Varying a minibinder against the PH domain of beta-1-syntrophin

Our target is the PH domain of human beta-1-syntrophin: EIRHLGWLAEKVPGESKKQWKPALVVLTEKDLLIYDSMPRRKEAWFSPVHTYPLLATRLVHSGPGKGSPQAGVDLSFATRTGTRQGIETHLFRAETSRDLSHWTRSIVQGCH

We start from this minibinder: MTEKELPVQILDLLIEEAEELVRGNKEFHKFAKEILEGQYEDEDDMIEGVKEFLEGTKEEFKNN

Folding the sequences together gives this model.
Amino acid sequence: EIRHLGWLAEKVPGESKKQWKPALVVLTEKDLLIYDSMPRRKEAWFSPVHTYPLLATRLVHSGPGKGSPQAGVDLSFATRTGTRQGIETHLFRAETSRDLSHWTRSIVQGCH
Amino acid sequence: MTEKELPVQILDLLIEEAEELVRGNKEFHKFAKEILEGQYEDEDDMIEGVKEFLEGTKEEFKNN
């Protein structure tokens, strides 16, 4: 089941500076799926560039939410996912404080 | 609980929200322009065209 779907900017891993790329992000009951662009063909839908299992994922940073006096100052959030290679931190940026609040709330609810 | 493949569930949501996405989401709007190769008269035409494209993709999953 899909809990939430939308576009976020994700910081590109391995880049030396602030390069953020838009991605279609799908939150399911089990995973956070990252598509680096809208799939154009059937087969591309099976190949998200990243899959972050929620069981191993935690929200570790979030900018101030909707309703905060500092809303809109920092629209980013970060997740931390445990993998075979170690702990990975992933940075995302929403377009609005409302979107930020919705994403972070939904992710926290999905991470038991 | 449906046994629909996850991509079909995603496509269903995108089709359902296509009008709002074409109007208000820059990345989806760009996608719609690209898949239609600029062949539309206005935003309403663009919305219908992208819906048809997504429905076509959905049908590919049903036919395997």

Every structure and outcome here is a computed prediction, and none has been tested by experiment.

We begin with L6V/L14F, in the binder's first helix. Leu6 touches target Ile2 and Thr28, and Leu14 meets target Trp7, Met38 and Trp45. With these changes in place, predicted engagement is worse than for the starting design, our reference until something beats it. Val6 loses Thr28, while Phe14 adds target Leu5 and Leu24. Binder Leu13 and Leu21 lose contacts, so the ring may crowd its neighbors.

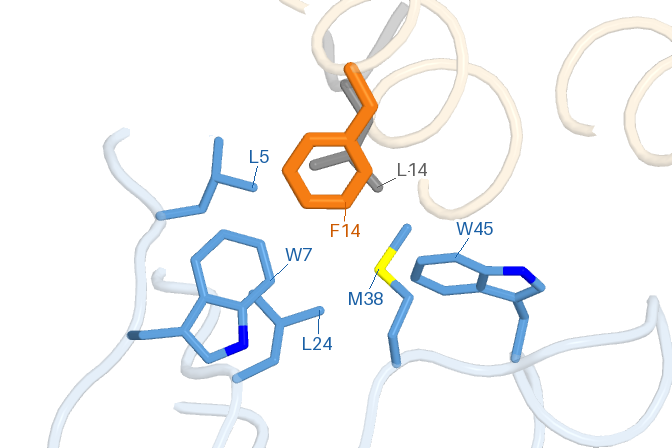
L14F among target Trp7, Met38 and Trp45, with the old side chain gray, the new one orange and target residues blue. Each close-up shows one of several predicted models, with close polar atoms joined by dashes; the discussion ignores those that don't recur across predictions.

Next comes Q9M/F53T. Gln9 rests against target Ile2, and Phe53, in the third helix, grazes target Arg40. With the pair introduced, predicted affinity falls sharply. Met9 keeps Ile2, but Thr53 has no lasting contact, and binder Leu11 and Leu14 leave target Trp45. Perhaps the lost ring supported the helical bundle.

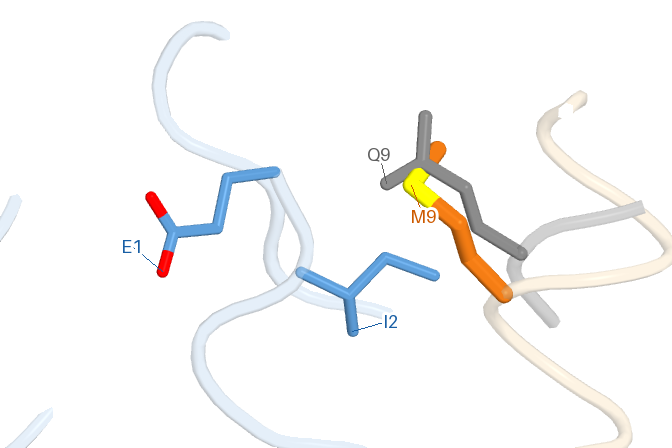
Q9M beside target Glu1 and Ile2.

In T57I/F61V, Thr57 starts out brushing target Lys42 and Trp45, while Phe61 lies against both and target Phe46. The variant is modelled as roughly affinity-neutral. Ile57 reaches target Arg40 and Val61 gives up Trp45, possibly an even trade, and we keep the reference.

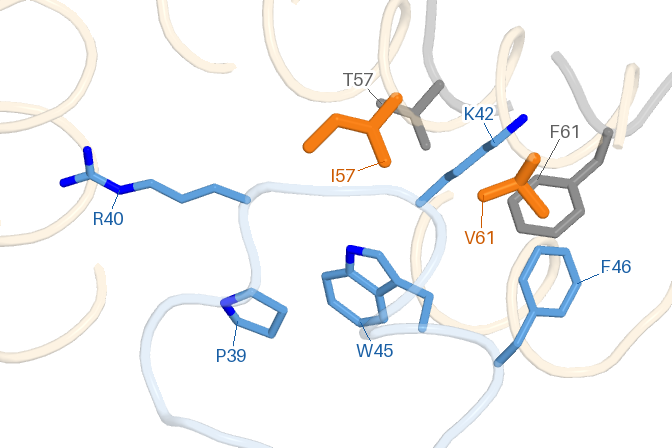
T57I/F61V with target Arg40, Lys42, Trp45 and Phe46.

E27W/E34Q takes us to the second helix, where Glu27 touches target Trp7 and Pro22, and Glu34 forms a salt bridge with target Arg40. Set against the reference, this is a weaker predicted binder. Trp27 adds a hydrogen bond to target Glu95, but neutral Gln34 cannot keep the bridge, and binder Leu21 and Phe28 leave Trp7. Either loss could matter.

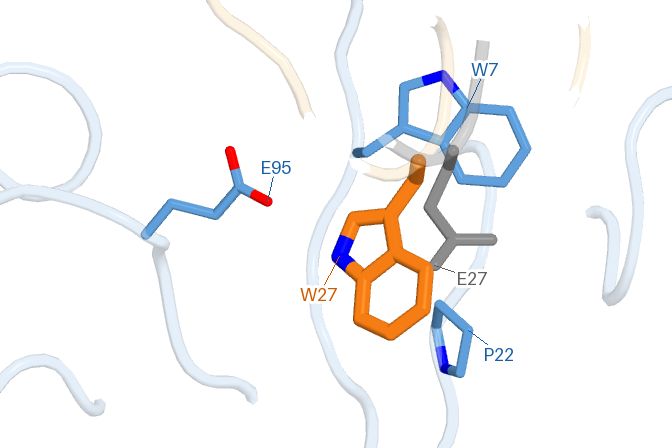
E27W with target Trp7, Pro22 and Glu95.

Now consider Q9Y/F31Y. Gln9 adjoins target Ile2, and Phe31 sits against target Met38 and Arg40. These changes strongly disfavor predicted binding. The binder cannot be placed reliably, so contacts offer no explanation.

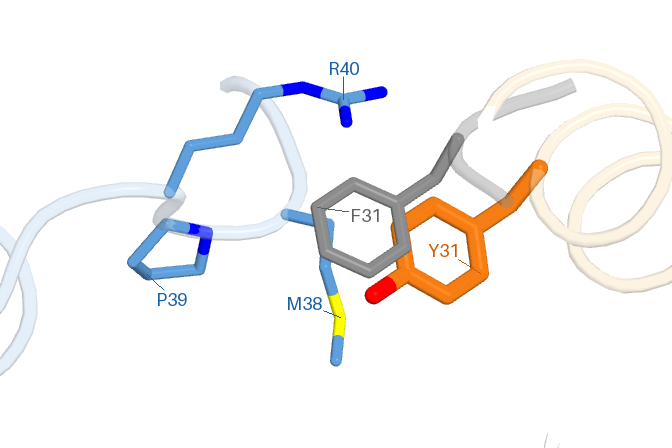
F31Y near target Met38, Pro39 and Arg40.

L21F/F61V alters Leu21, which touches target Trp7, and Phe61, which meets target Lys42, Trp45 and Phe46. With both in place, the target is predicted to be engaged about as well as by the reference, which stays. Phe21 adds target Leu5, and Val61 again loses Trp45, suggesting that contact is dispensable.

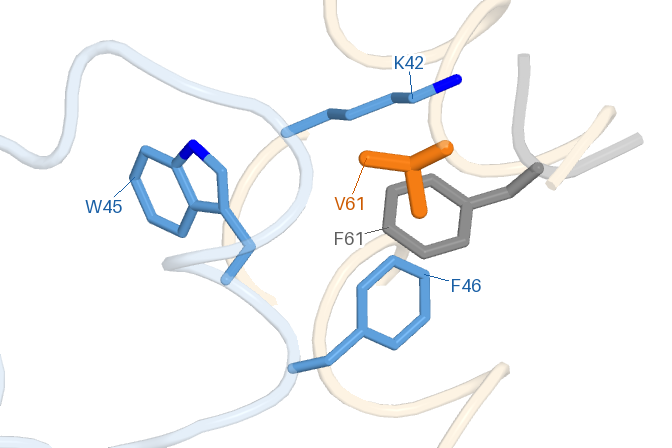
F61V with target Lys42, Trp45 and Phe46.

N25V/F61Y changes that same Phe61 along with Asn25, a loop residue against target Trp7. With these introduced, computed affinity drops steeply. No trustworthy arrangement of the complex emerges, and we cannot apportion the blame.

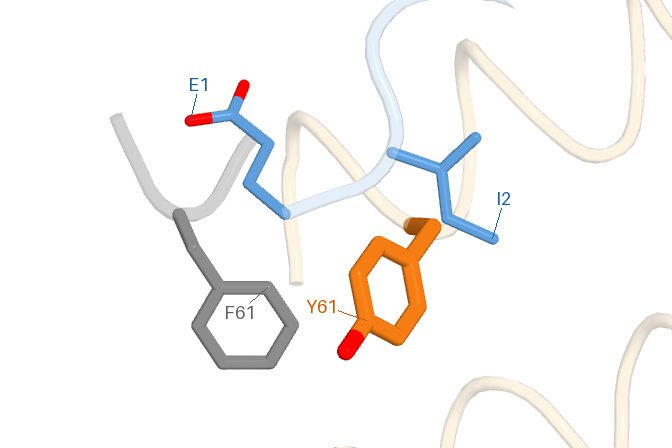
F61Y near target Glu1 and Ile2, with the old binder laid onto the new pose.

In the next round, E3R/L6V, Glu3 has no lasting target contact, while Leu6 touches target Ile2 and Thr28. The variant is predicted to enhance affinity and becomes the reference. Arg3 reaches target Phe46, Val6 only skims the surface, and binder Gln9 gains a hydrogen bond to Ile2's backbone. Arginine suits aromatic faces, which may help, though neither change is tested alone.

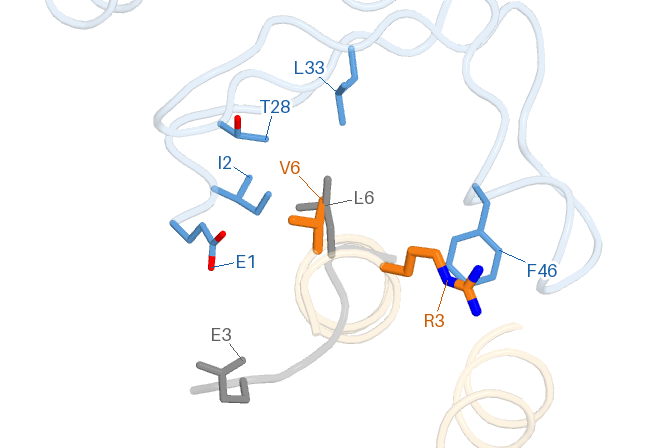
E3R/L6V with target Ile2, Thr28, Leu33 and Phe46.

From there we try L13I/F61V. Leu13 now contacts target Ile2 and Leu5, and Phe61 target Lys42 and Phe46. This is a roughly equivalent predicted binder, so the reference stands. Ile13 keeps only Ile2, while Val61 keeps both partners. Apparently these hydrophobic replacements suffice.

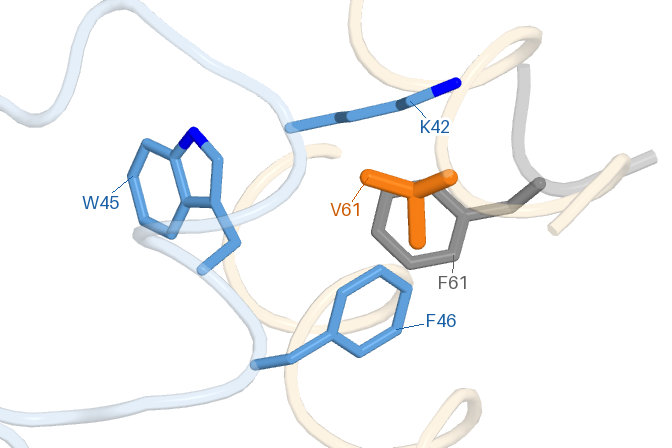
F61V beside target Lys42, Trp45 and Phe46.

Now take I35E/E60Y. Ile35 leans on target Arg40, while Glu60 hydrogen-bonds to the backbone of target Lys42, near the like-charged target Glu43. The pair heavily disfavors modelled binding. The binder's position becomes uncertain, leaving the cause open.

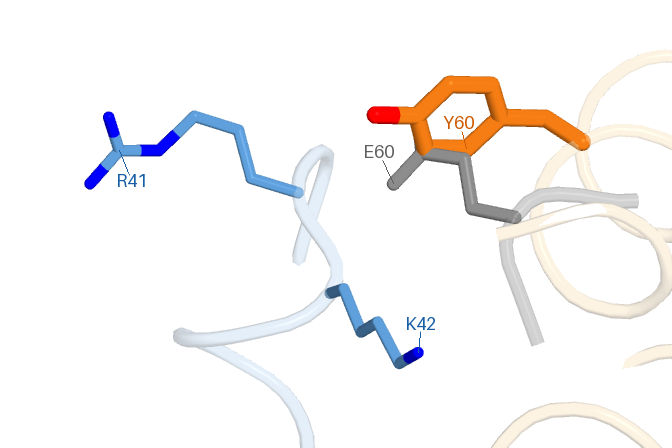
E60Y near target Arg41 and Lys42.

G56D/F61V changes Gly56, which lacks a steady target partner, and Phe61, against target Lys42 and Phe46. With these in place, predicted engagement improves, and we carry both forward. Asp56 makes no lasting contact and Val61 keeps the same partners, so their contacts don't explain the gain. Since F61V was in neutral pairs earlier, we might suspect Asp56, perhaps attracted at a distance by the target's basic residues.

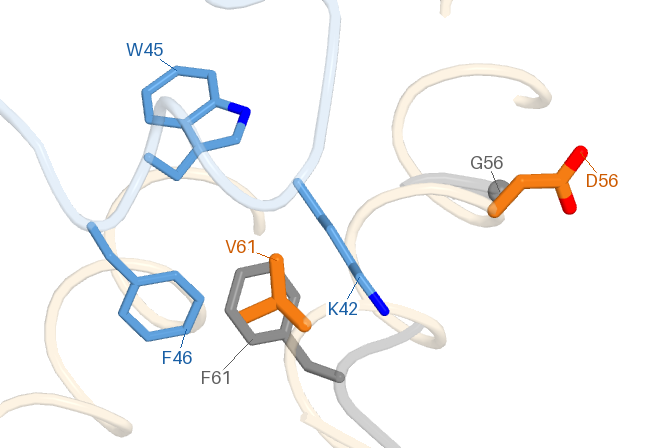
G56D/F61V with target Lys42, Trp45 and Phe46.

Next is I10V/L14F. Ile10 nestles among target Ile2, Leu5, Val26, Tyr35 and Trp45, and Leu14 meets target Leu5, Met38 and Trp45. With the pair introduced, expected affinity falls. Val10 loses Leu5 and Tyr35, and Phe14 reaches target Trp7 as binder Leu21 leaves it. This patch may be underfilled at one position and overfilled at the other.

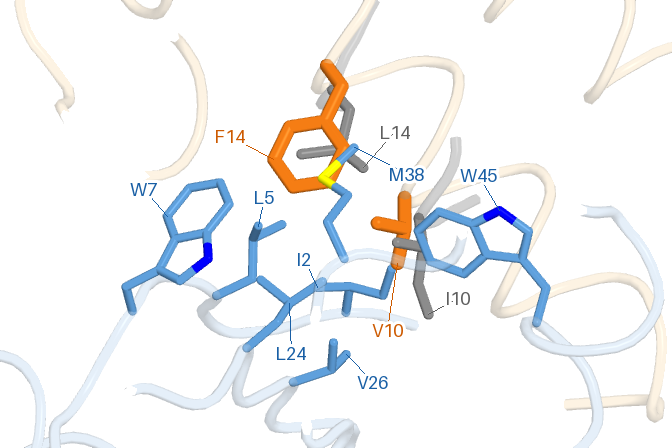
I10V/L14F among target Leu5, Trp7, Val26 and Trp45.

Q9A/L14F replaces that same Leu14 together with Gln9, which hydrogen-bonds to the backbone of target Ile2. The variant is computed to reduce affinity. Alanine's side chain cannot make that bond, and Phe14 again gains target Trp7 while binder Leu21 loses it. Every pair containing L14F has fared worse, which casts suspicion on the ring.

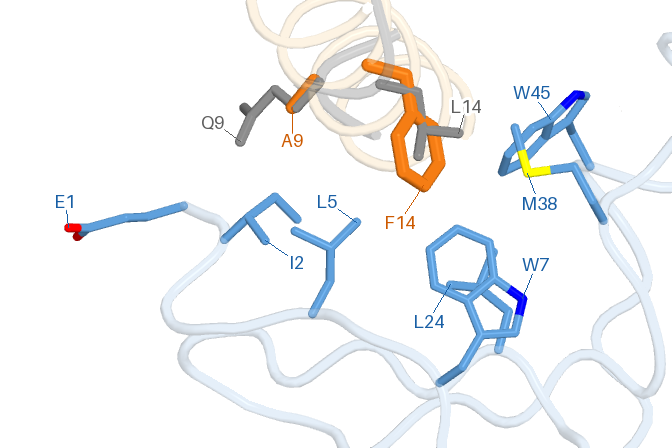
Q9A/L14F with target Ile2, Trp7, Met38 and Trp45.

I10V/L21Y changes Ile10, in its hydrophobic patch around target Val26, and Leu21, against target Trp7. Beside the reference, this is a far weaker predicted binder. Val10 loses target Tyr35, Tyr21 keeps Trp7, and binder Gln9 loses its bond to the target backbone. These modest shifts don't fully explain so large a drop.

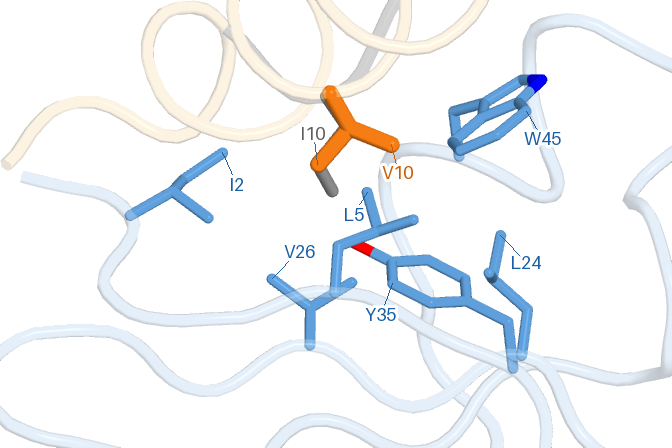
I10V among target Ile2, Val26, Tyr35 and Trp45.

In P7I/N64A, Pro7 lies against target Trp45 and Phe46, and the binder's terminal Asn64 also touches Phe46. These changes favor predicted binding, and both enter the reference. Ile7 retains both aromatic partners, and Ala64 adds target Lys42. Isoleucine may cover the rings better or steady the first helix, but we can't separate the two contributions.

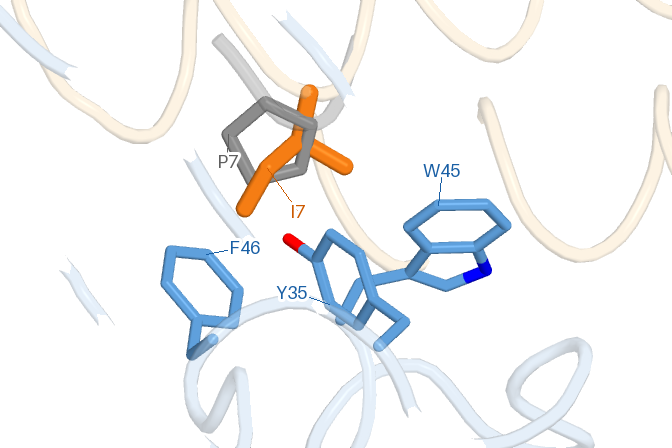
P7I with target Tyr35, Trp45 and Phe46.

Now we try Q9R/F53W, where Gln9 bonds to the backbone of target Ile2 and Phe53 touches target Arg40. With both in place, modelled engagement is about the same, and the reference stays. Arg9 swaps the hydrogen bond for a salt bridge with target Glu1, plausibly a fair exchange, and Trp53 keeps Arg40.

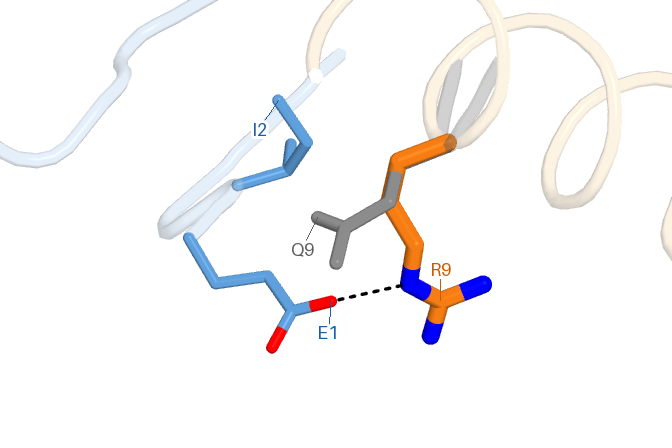
Q9R beside target Glu1 and Ile2.

F28H/F53W pairs the same change near target Arg40 with one at Phe28, which contacts target Trp7 and Met38. With these introduced, predicted affinity plunges. His28 hydrogen-bonds to Trp7 but loses Met38. Since Trp53 was tolerated in the previous round, the smaller, more polar histidine is the likelier cause.

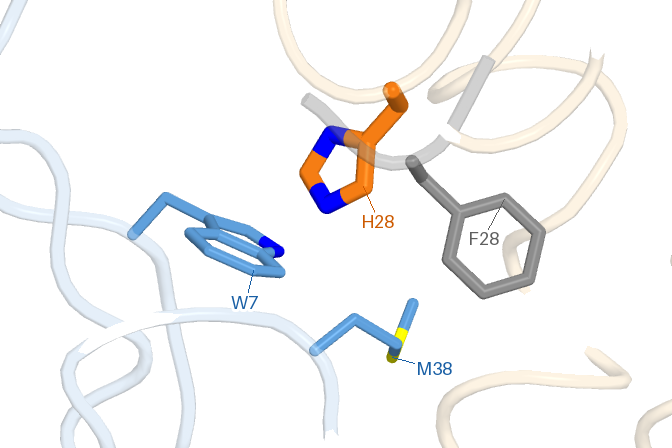
F28H with target Trp7 and Met38.

Q9R/G49K changes Gln9, bonded to target Ile2, and Gly49, which has no persistent target contact. The variant is predicted to be roughly affinity-neutral and is not kept. Arg9 only brushes target Glu1 and Ile2, and Lys49 finds no partner, suggesting the glutamine's bond is not essential.

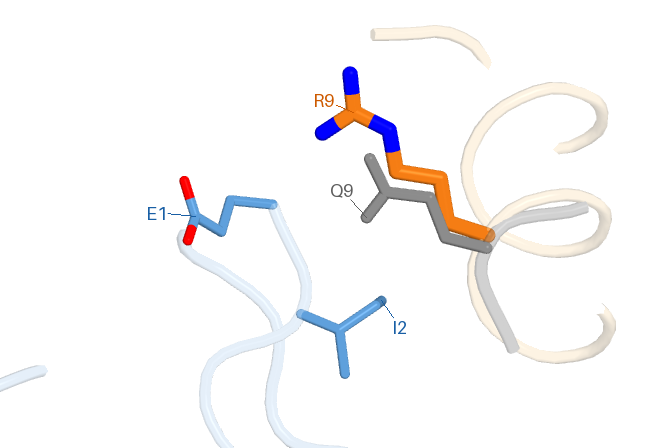
Q9R near target Glu1 and Ile2.

The best design overall carries E3R/L6V/P7I/G56D/F61V/N64A and is predicted, with a confidently modelled interface, to bind far better than the start: MTRKEVIVQILDLLIEEAEELVRGNKEFHKFAKEILEGQYEDEDDMIEGVKEFLEDTKEEVKNA

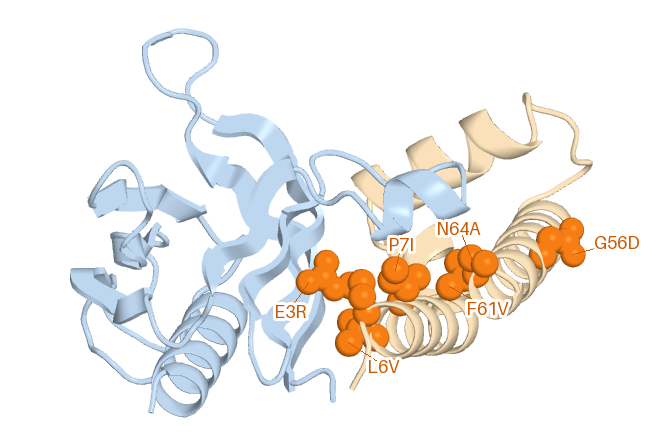
The whole final complex, with the target pale blue, the binder pale orange and side chains that differ from the start as orange spheres.

So what does this target want? The predictions favor an aliphatic first helix, with binder Ile7, Ile10, Leu11 and Leu14 around target Trp45, and Leu21 against target Trp7. They favor aromatic binder residues at 28, 31 and 53, along target Trp7, Met38 and Arg40. Charges complete the picture: binder Glu34 pairs with target Arg40, binder Arg3 bridges to target Asp31 while touching target Phe46, and an acid at binder position 56 may help. Valine is enough at binder positions 6 and 61, as is alanine at 64, and position 9 accepts glutamine or arginine.

Because the changes came in pairs, the warnings are tentative. In the binder, the predictions argue against enlarging Leu14, shortening Ile10, neutralizing Glu34, or putting more polar side chains at 21, 28, 31, 35 or 61, or a small polar one at 53.